Researcher: What surface does this nanobody cover on its target, the sulfur reduction protein DsrE from Thermodesulfobacteriaceae?

The target sequence is MRFLILISSDNPEVVWNAFRISNLILDQGDQASVFLNGPSVAYQKIDSQRFPIRKLARDLVLKGGHLWA

The starting nanobody is QVQLQESGGGLVQAGGSLRLSCAASGTISSDQLMGWYRQAPGKERELVASILRSGITIYADSVKGRFTISRDNAKNTVYLQMNSLKPEDTAVYYCAVTSIAHITRVEAVAYWGQGTQVTVSS

Predicted starting complex, target first:
């Protein structure tokens, strides 16, 4: 199936979980698109070692997922 | 232990709207989603929409733009607003609680409601 994940937060843990969910969907053989709305468009700035958001966003795209803003 | 109570199903003509509600008793953790799955006759149960307490929402592509999931954390209740309904939306809709790790794995769902029938006639 194809899924859409919507994020509207700049909280690092929330954004990290959204990318975790999206990657898990792709790992199960489904399709995932992530829509970044409002404060979440700045997701690259809230990246950290505890919340590796940039890595998960890159992994999403490499697995055939899509990022929108 | 969590118990789920659905309401709001029924019969509606194509193009119409319905709003489903699901009230949860018990504690839903921050890493659990509340959401809706559906099962049409002769088909497997599939994820429709789900929401975290944080507000992250997930939609099946077949319902995006037509269905909206929302959550009232104070009432521990989720809602599914279903607009522009089509005959292919006909199914039993189940409220469910699941972990992030198992969101598309029906066999791993922690708690199910009793189901509510939605029938969309042409």
């Amino acid at each position: 199936m194809r899924f859409l994940i919507l994020i509207s937060s700049d909280n690092p843990e929330v954004v990290w979980n959204a990318f975790r969910i999206s990657n898990l969907i792709l790992d199960q053989g489904d399709q995932a698109s992530v829509f970044l709305n409002g404060p979440s468009v700045a997701y690259q700035k809230i990246d950290s070692q505890r919340f590796p958001i940039r890595k998960l966003a890159r992994d999403l795209v490499l697995k055939g997922g899509h990022l929108w803003a | 232990q969590v118990q789920l109570q659905e309401s709001g199903g029924g019969l509606v003509q194509a193009g119409g709207s319905l709003r489903l509600s699901c009230a949860a008793s018990g504690t839903i953790s921050s890493d659990q989603l509340m959401g809706w799955y559906r099962q049409a006759p002769g088909k497997e149960r599939e994820l429709v929409a789900s929401i975290l307490r944080s507000g992250i929402t997930i939609y099946a592509d077949s319902v995006k733009g037509r269905f909206t999931i929302s959550r009232d954390n104070a009432k521990n209740t989720v809602y599914l607003q279903m607009n522009s309904l089509k005959p292919e939306d006909t199914a039993v809709y189940y409220c469910a609680v699941t972990s992030i790790a198992h969101i598309t794995r029906v066999e791993a769902v922690a708690y199910w409601g009793q189901g509510t029938q939605v029938t969309v006639s042409s």

Modeller: It covers the target's first strand and the neighbouring helix. The binder's CDR2 and adjoining framework pair with that strand through backbone hydrogen bonds, while CDR2 and CDR3 side chains lie against the helix. Numbering is sequential along each chain, with no antibody scheme. All structures and binding changes here are computed, not measured.

Researcher: The first round changes the binder's alanine 101 to isoleucine, in CDR3. True or false: it would outperform the starting design.

Modeller: False, the two are predicted to tie. Ala101 only grazes the target's Leu24. Isoleucine rests against it and adds a backbone hydrogen bond to the target's Gln28, but the extra contact brings no evident benefit. The starting design remains the current lead.

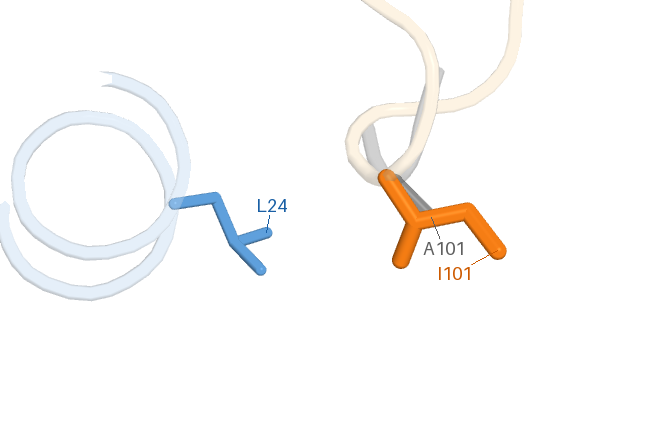
Alanine 101 to isoleucine near the target's Leu24, with the old side chain gray, the new one orange and target residues blue. Dashes in these pictures mark polar contacts in a single prediction; some don't hold up in repeat predictions, and the text doesn't count them.

Researcher: Up, down or flat: how does threonine 104 to arginine, also in CDR3, affect binding?

Modeller: Down, in the prediction. Arginine keeps threonine's contact with the target's Phe3, reaches its Met1 and forms a salt bridge with its Asp30. However, the binder's Arg105 loses the target's Gln28. The long side chain may unsettle the loop by more than the salt bridge repays.

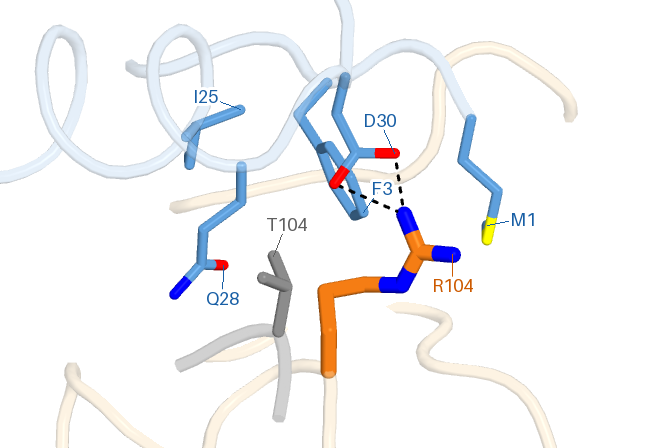
Threonine 104 to arginine, with the target's Met1, Phe3, Gln28 and Asp30.

Researcher: How would isoleucine 58 to tyrosine, in CDR2, change engagement with the target?

Modeller: It is predicted to weaken it greatly. Ile58 nestles among the target's Phe3, Ile5 and Ile21, where strand meets helix. The tyrosine variant cannot be placed reliably, so I can only infer that a large ring with a hydroxyl fits this hydrophobic spot poorly.

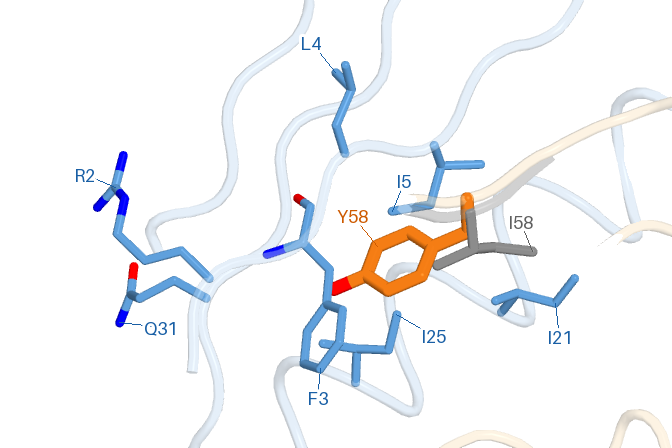
Isoleucine 58 to tyrosine, laid onto the earlier pose, near the target's Phe3, Ile5 and Ile21.

Researcher: Would serine 54 to alanine, in CDR2, outcompete the current lead?

Modeller: Yes, it is expected to, and it becomes the current lead. Ser54 touches the target's Val14, whereas alanine makes no lasting contact. Elsewhere, the binder's Gly55 gains a backbone hydrogen bond with the target's Ser8, and its Leu52 and Ile100 meet the target's Asn17. Perhaps removing the hydroxyl lets the loop settle and extend the strand pairing.

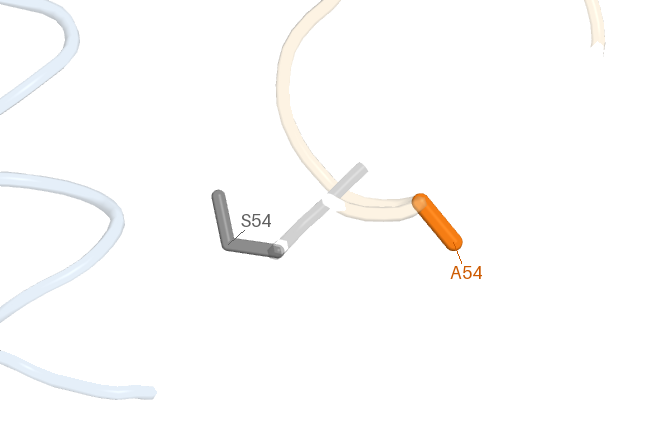
Serine 54 to alanine, with the old binder laid onto the new pose and no target residue close enough to draw.

Researcher: Assuming it were built, would a variant with threonine 57 to valine in CDR2 and histidine 102 to serine in CDR3 beat the current lead?

Modeller: Most likely yes, by the prediction, and both substitutions carry forward. Position 57 keeps its backbone hydrogen bond with the target's Leu6, and neither residue at 102 holds a contact. Valine suits strands and hydrophobic neighbours, but the contacts don't explain the gain, and neither substitution can be credited alone.

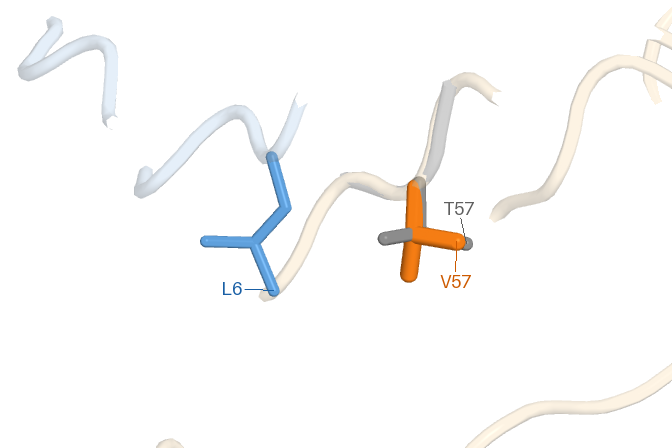
Threonine 57 to valine beside the target's Leu6.

Researcher: True or false: threonine 104 to histidine would outperform the current lead.

Modeller: False, it is predicted to underperform. Here Thr104 touches the target's Phe3 and hydrogen-bonds to its Gln28. Histidine touches both, but its hydrogen bond goes to the target's Asp30 instead. Both larger replacements reach Asp30 and fall behind, suggesting that compact threonine fits better.

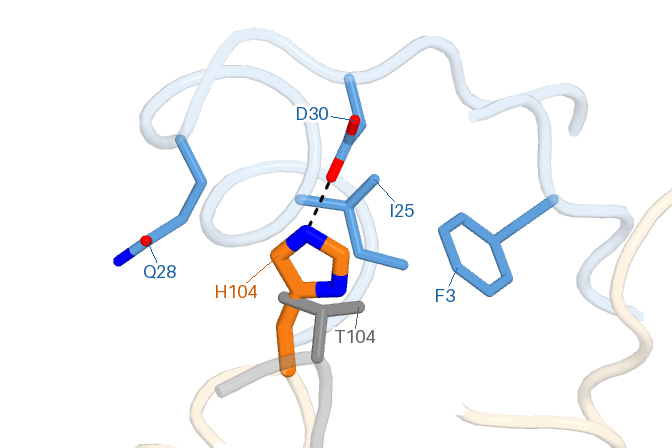
Threonine 104 to histidine, with the target's Phe3, Gln28 and Asp30.

Researcher: Up, down or flat for isoleucine 56 to valine in CDR2, together with isoleucine 100 to tyrosine in CDR3?

Modeller: Flat, as modelled, so neither is kept. Ile56 touches the target's Val14, Asn17 and Ala18, while the shorter valine retains only Ala18. Tyr100 keeps the target's Ile21 and trades Asn17 for a hydrogen bond to its Arg20. The binder's Leu33 also meets Ile21. Gains and losses may cancel, or both substitutions may be neutral.

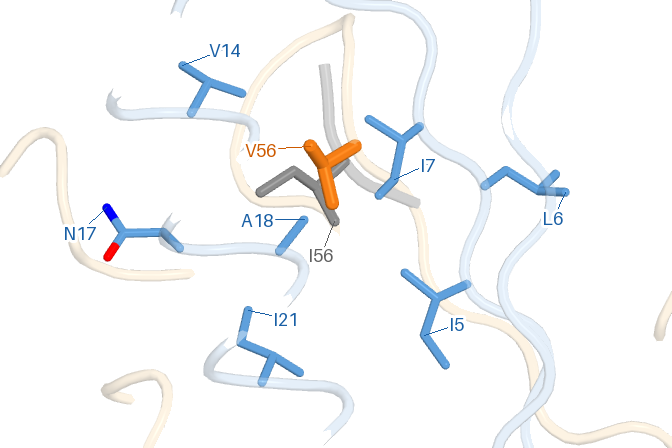
Isoleucine 56 to valine, with the target's Val14, Asn17 and Ala18.

Researcher: How would leucine 52 to tyrosine, in CDR2, change engagement?

Modeller: It strengthens predicted engagement, giving a new current lead. Leucine only brushes the target's Asn17. Tyrosine lies across the target's Val14, Asn17 and Ile21 and hydrogen-bonds to Asn17, so a polar-tipped ring seems to suit this mixed helix face.

Neighbours adjust too. The binder's Leu33 gains the target's Ile21 as its Ile58 loses it, its Arg53 meets Val14, and its Ile56 exchanges Asn17 for the target's Ile7.

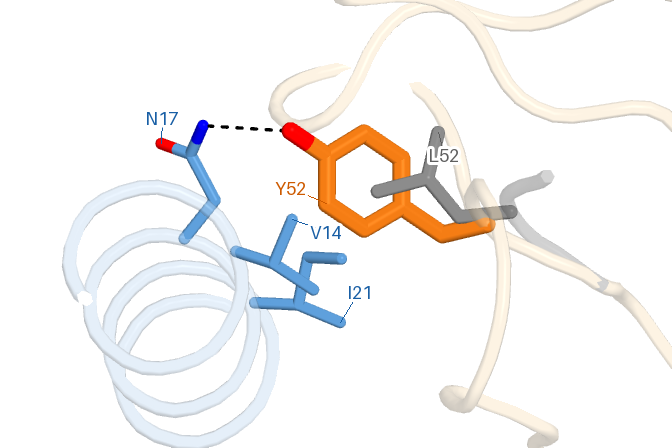
Leucine 52 to tyrosine, with the target's Val14, Asn17 and Ile21.

Researcher: Would leucine 33 to alanine, in CDR1, outcompete the current lead?

Modeller: Plausibly not; they are computed to be evenly matched, and leucine stays. Alanine gives up the target's Ile21, while the binder's Asp61 gains a salt bridge with the target's Arg2 and its Thr104 meets the target's Ile25. Leu33's contact looks dispensable, or at least easily offset.

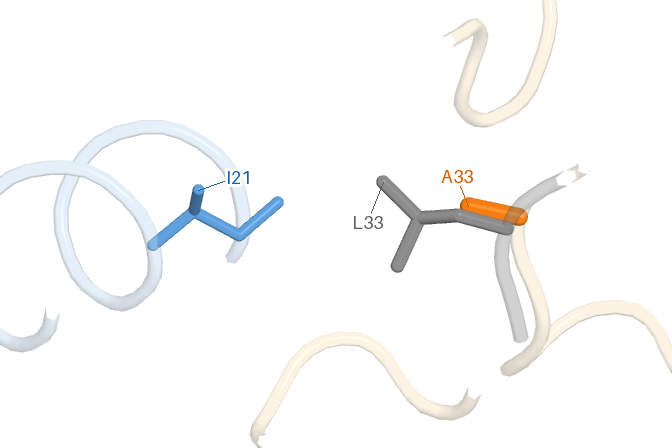
Leucine 33 to alanine near the target's Ile21.

Researcher: If built, would arginine 53 to proline, in CDR2, beat the current lead?

Modeller: Probably not; it is predicted to fall short. Arg53 forms a salt bridge with the target's Glu13 and leans on its Val14, and proline does neither. The binder's Leu33 and Tyr52 also lose the target's Ile21, though Ile58 regains it, and Ile56 loses the target's Ile7. Both the missing charge and proline's constrained backbone could contribute.

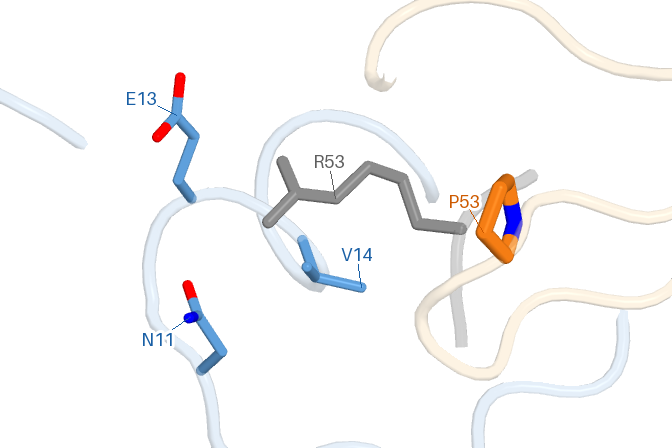
Arginine 53 to proline, with the target's Asn11, Glu13 and Val14.

Researcher: True or false: isoleucine 103 to leucine, in CDR3, would outperform the current lead.

Modeller: False, the prediction is a tie, so isoleucine stays. Ile103 sits against the target's Ile21, which leucine only skims, and the binder's Leu33 loses that residue too. Close packing from these positions appears to matter little.

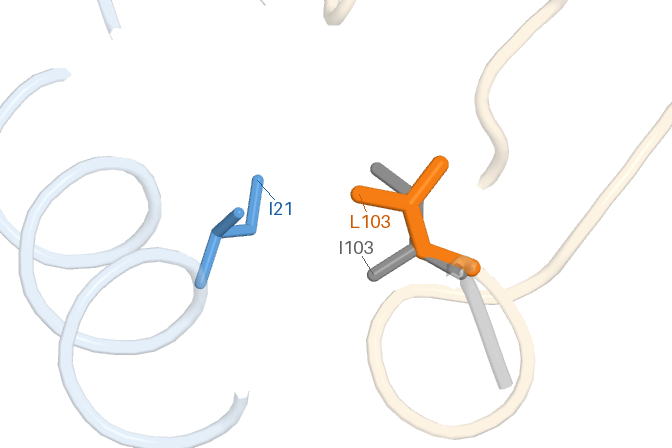
Isoleucine 103 to leucine beside the target's Ile21.

Researcher: Up, down or flat for alanine 101 to glycine?

Modeller: Flat, by the calculation, and alanine stays. It lightly touches the target's Leu24 and Gln28, while glycine keeps only the faint Leu24 contact. With isoleucine also neutral earlier, this position seems to sit at a tolerant edge of the interface.

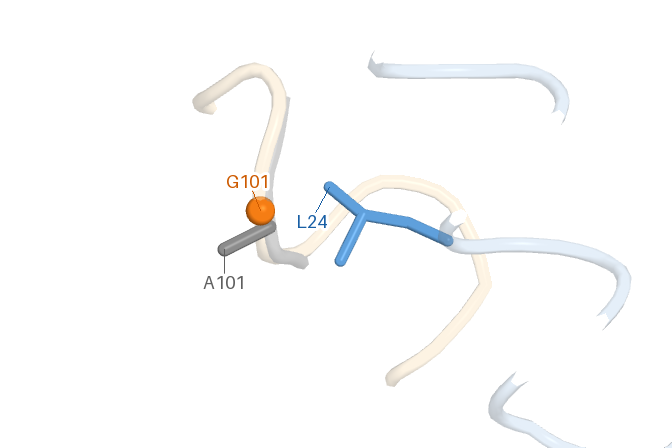
Alanine 101 to glycine near the target's Leu24.

Researcher: How would isoleucine 56 to arginine change engagement?

Modeller: Predicted engagement weakens sharply. Ile56 is tucked against the target's Ile7, Val14 and Ala18. With arginine, no trustworthy binding arrangement emerges. Presumably a long, charged side chain is costly to bury among those nonpolar residues.

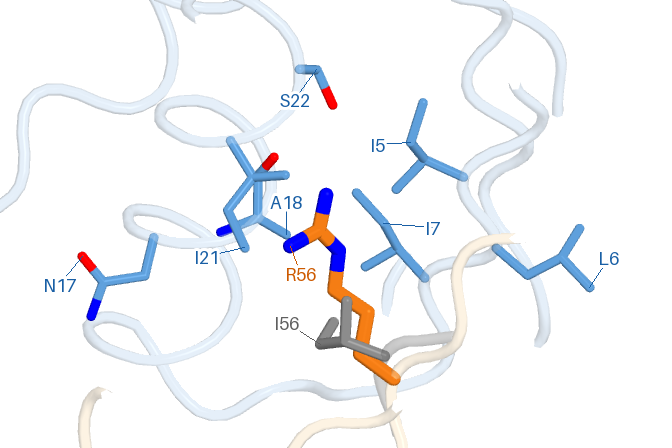
Isoleucine 56 to arginine, laid onto the earlier pose, near the target's Ile7, Asn17 and Ala18.

Researcher: Would arginine 53 to asparagine with isoleucine 58 to leucine outcompete the current lead?

Modeller: No, it is expected to lose by a wide margin. Asn53 still touches the target's Val14 but lacks the salt bridge to its Glu13. Leu58 meets the target's Phe3 and Ile5 as isoleucine does, while the binder's Tyr52 loses the target's Ile21. The lost charge fits the proline result, but leucine's different branching could also hurt, and the two cannot be separated.

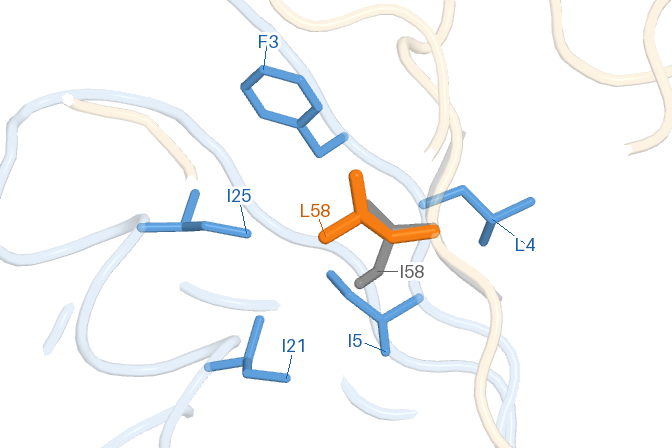
Isoleucine 58 to leucine, with the target's Phe3, Ile5 and Ile21.

Researcher: Assuming it were built, would isoleucine 56 to leucine beat the current lead?

Modeller: Probably not; they come out even in the model, and isoleucine stays. Leucine keeps the target's Ala18 but loses its Ile7 and Val14, and the binder's Tyr52 again loses Ile21. Given the valine and arginine variants, aliphatic character seems more important here than exact shape.

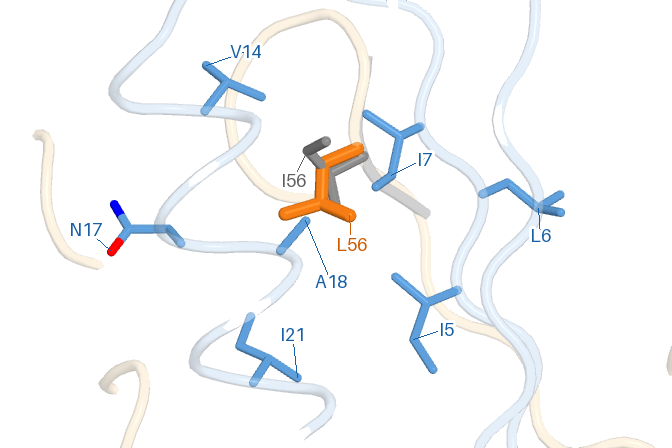
Isoleucine 56 to leucine, with the target's Ile7, Val14 and Ala18.

Researcher: True or false: tyrosine 52 to tryptophan would outperform the current lead.

Modeller: False, it is predicted to do far worse. Tryptophan still touches the target's Val14 and Asn17, but loses Ile21 and the hydrogen bond to Asn17. The binder's Leu33 and Ile56 lose the target's Ile21 and Ile7 respectively, although its Asp61 gains a salt bridge with the target's Arg2. The broader ring probably disturbs the fit and cannot replace tyrosine's hydroxyl.

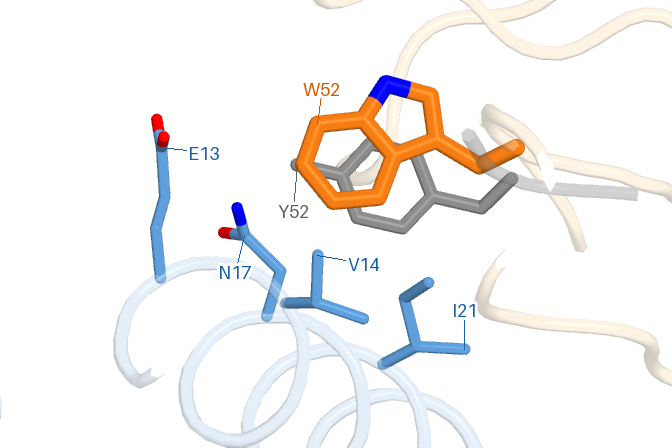
Tyrosine 52 to tryptophan, with the target's Val14, Asn17 and Ile21.

Researcher: Up, down or flat for arginine 105 to lysine, in CDR3?

Modeller: Flat, in the prediction, so arginine stays. Both long, positive side chains rest against the target's Gln28, suggesting that this contact needs nothing specific to arginine.

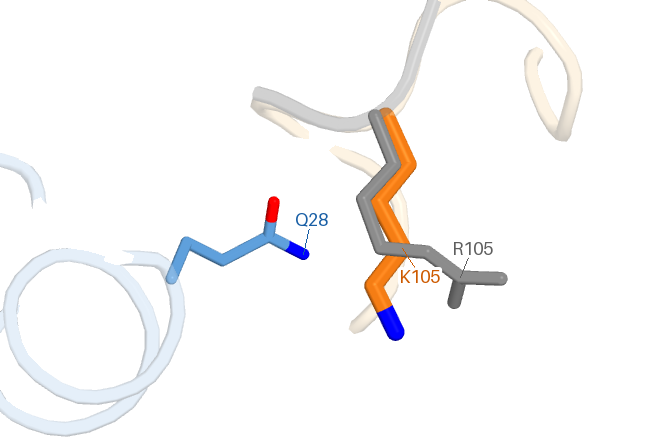
Arginine 105 to lysine beside the target's Gln28.

Researcher: Which design comes out best overall?

Modeller: The one carrying leucine 52 to tyrosine, serine 54 to alanine, threonine 57 to valine and histidine 102 to serine. It is predicted to bind far better than the start, with a confidently modelled interface.

Its sequence is QVQLQESGGGLVQAGGSLRLSCAASGTISSDQLMGWYRQAPGKERELVASIYRAGIVIYADSVKGRFTISRDNAKNTVYLQMNSLKPEDTAVYYCAVTSIASITRVEAVAYWGQGTQVTVSS

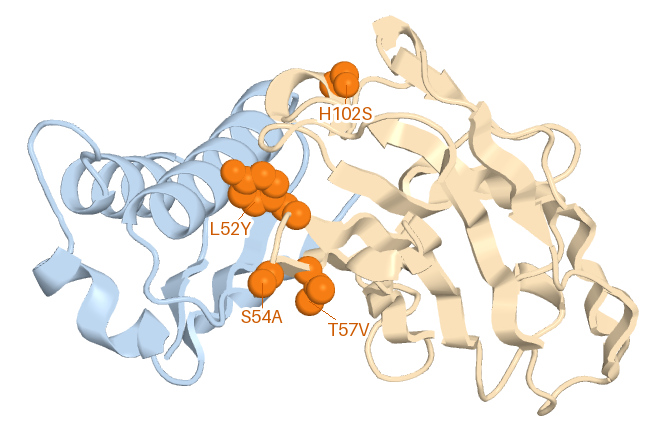
The final complex, with the target pale blue, the binder pale orange and side chains that differ from the start as orange spheres.

Researcher: What does this target want from a binder?

Modeller: The predictions favor backbone pairing of the binder's Gly55, Val57, Tyr59 and Asp61 with the target's Ser8, Leu6, Leu4 and Arg2, with alanine preferred over serine at binder position 54. Beside that pairing, they favor an aliphatic side chain at 56 near the target's Ala18, and isoleucine at 58 against its Phe3 and Ile5. On the helix, they favor tyrosine at 52 for the target's Asn17 and Ile21, and arginine at 53 for its Glu13.

Binder positions 33, 101, 103 and 105 tolerate the substitutions tried, while 104 does best as threonine. The predictions argue against arginine at 56, tyrosine at 58, tryptophan at 52, proline at 53, and larger side chains reaching from 104 toward the target's Asp30.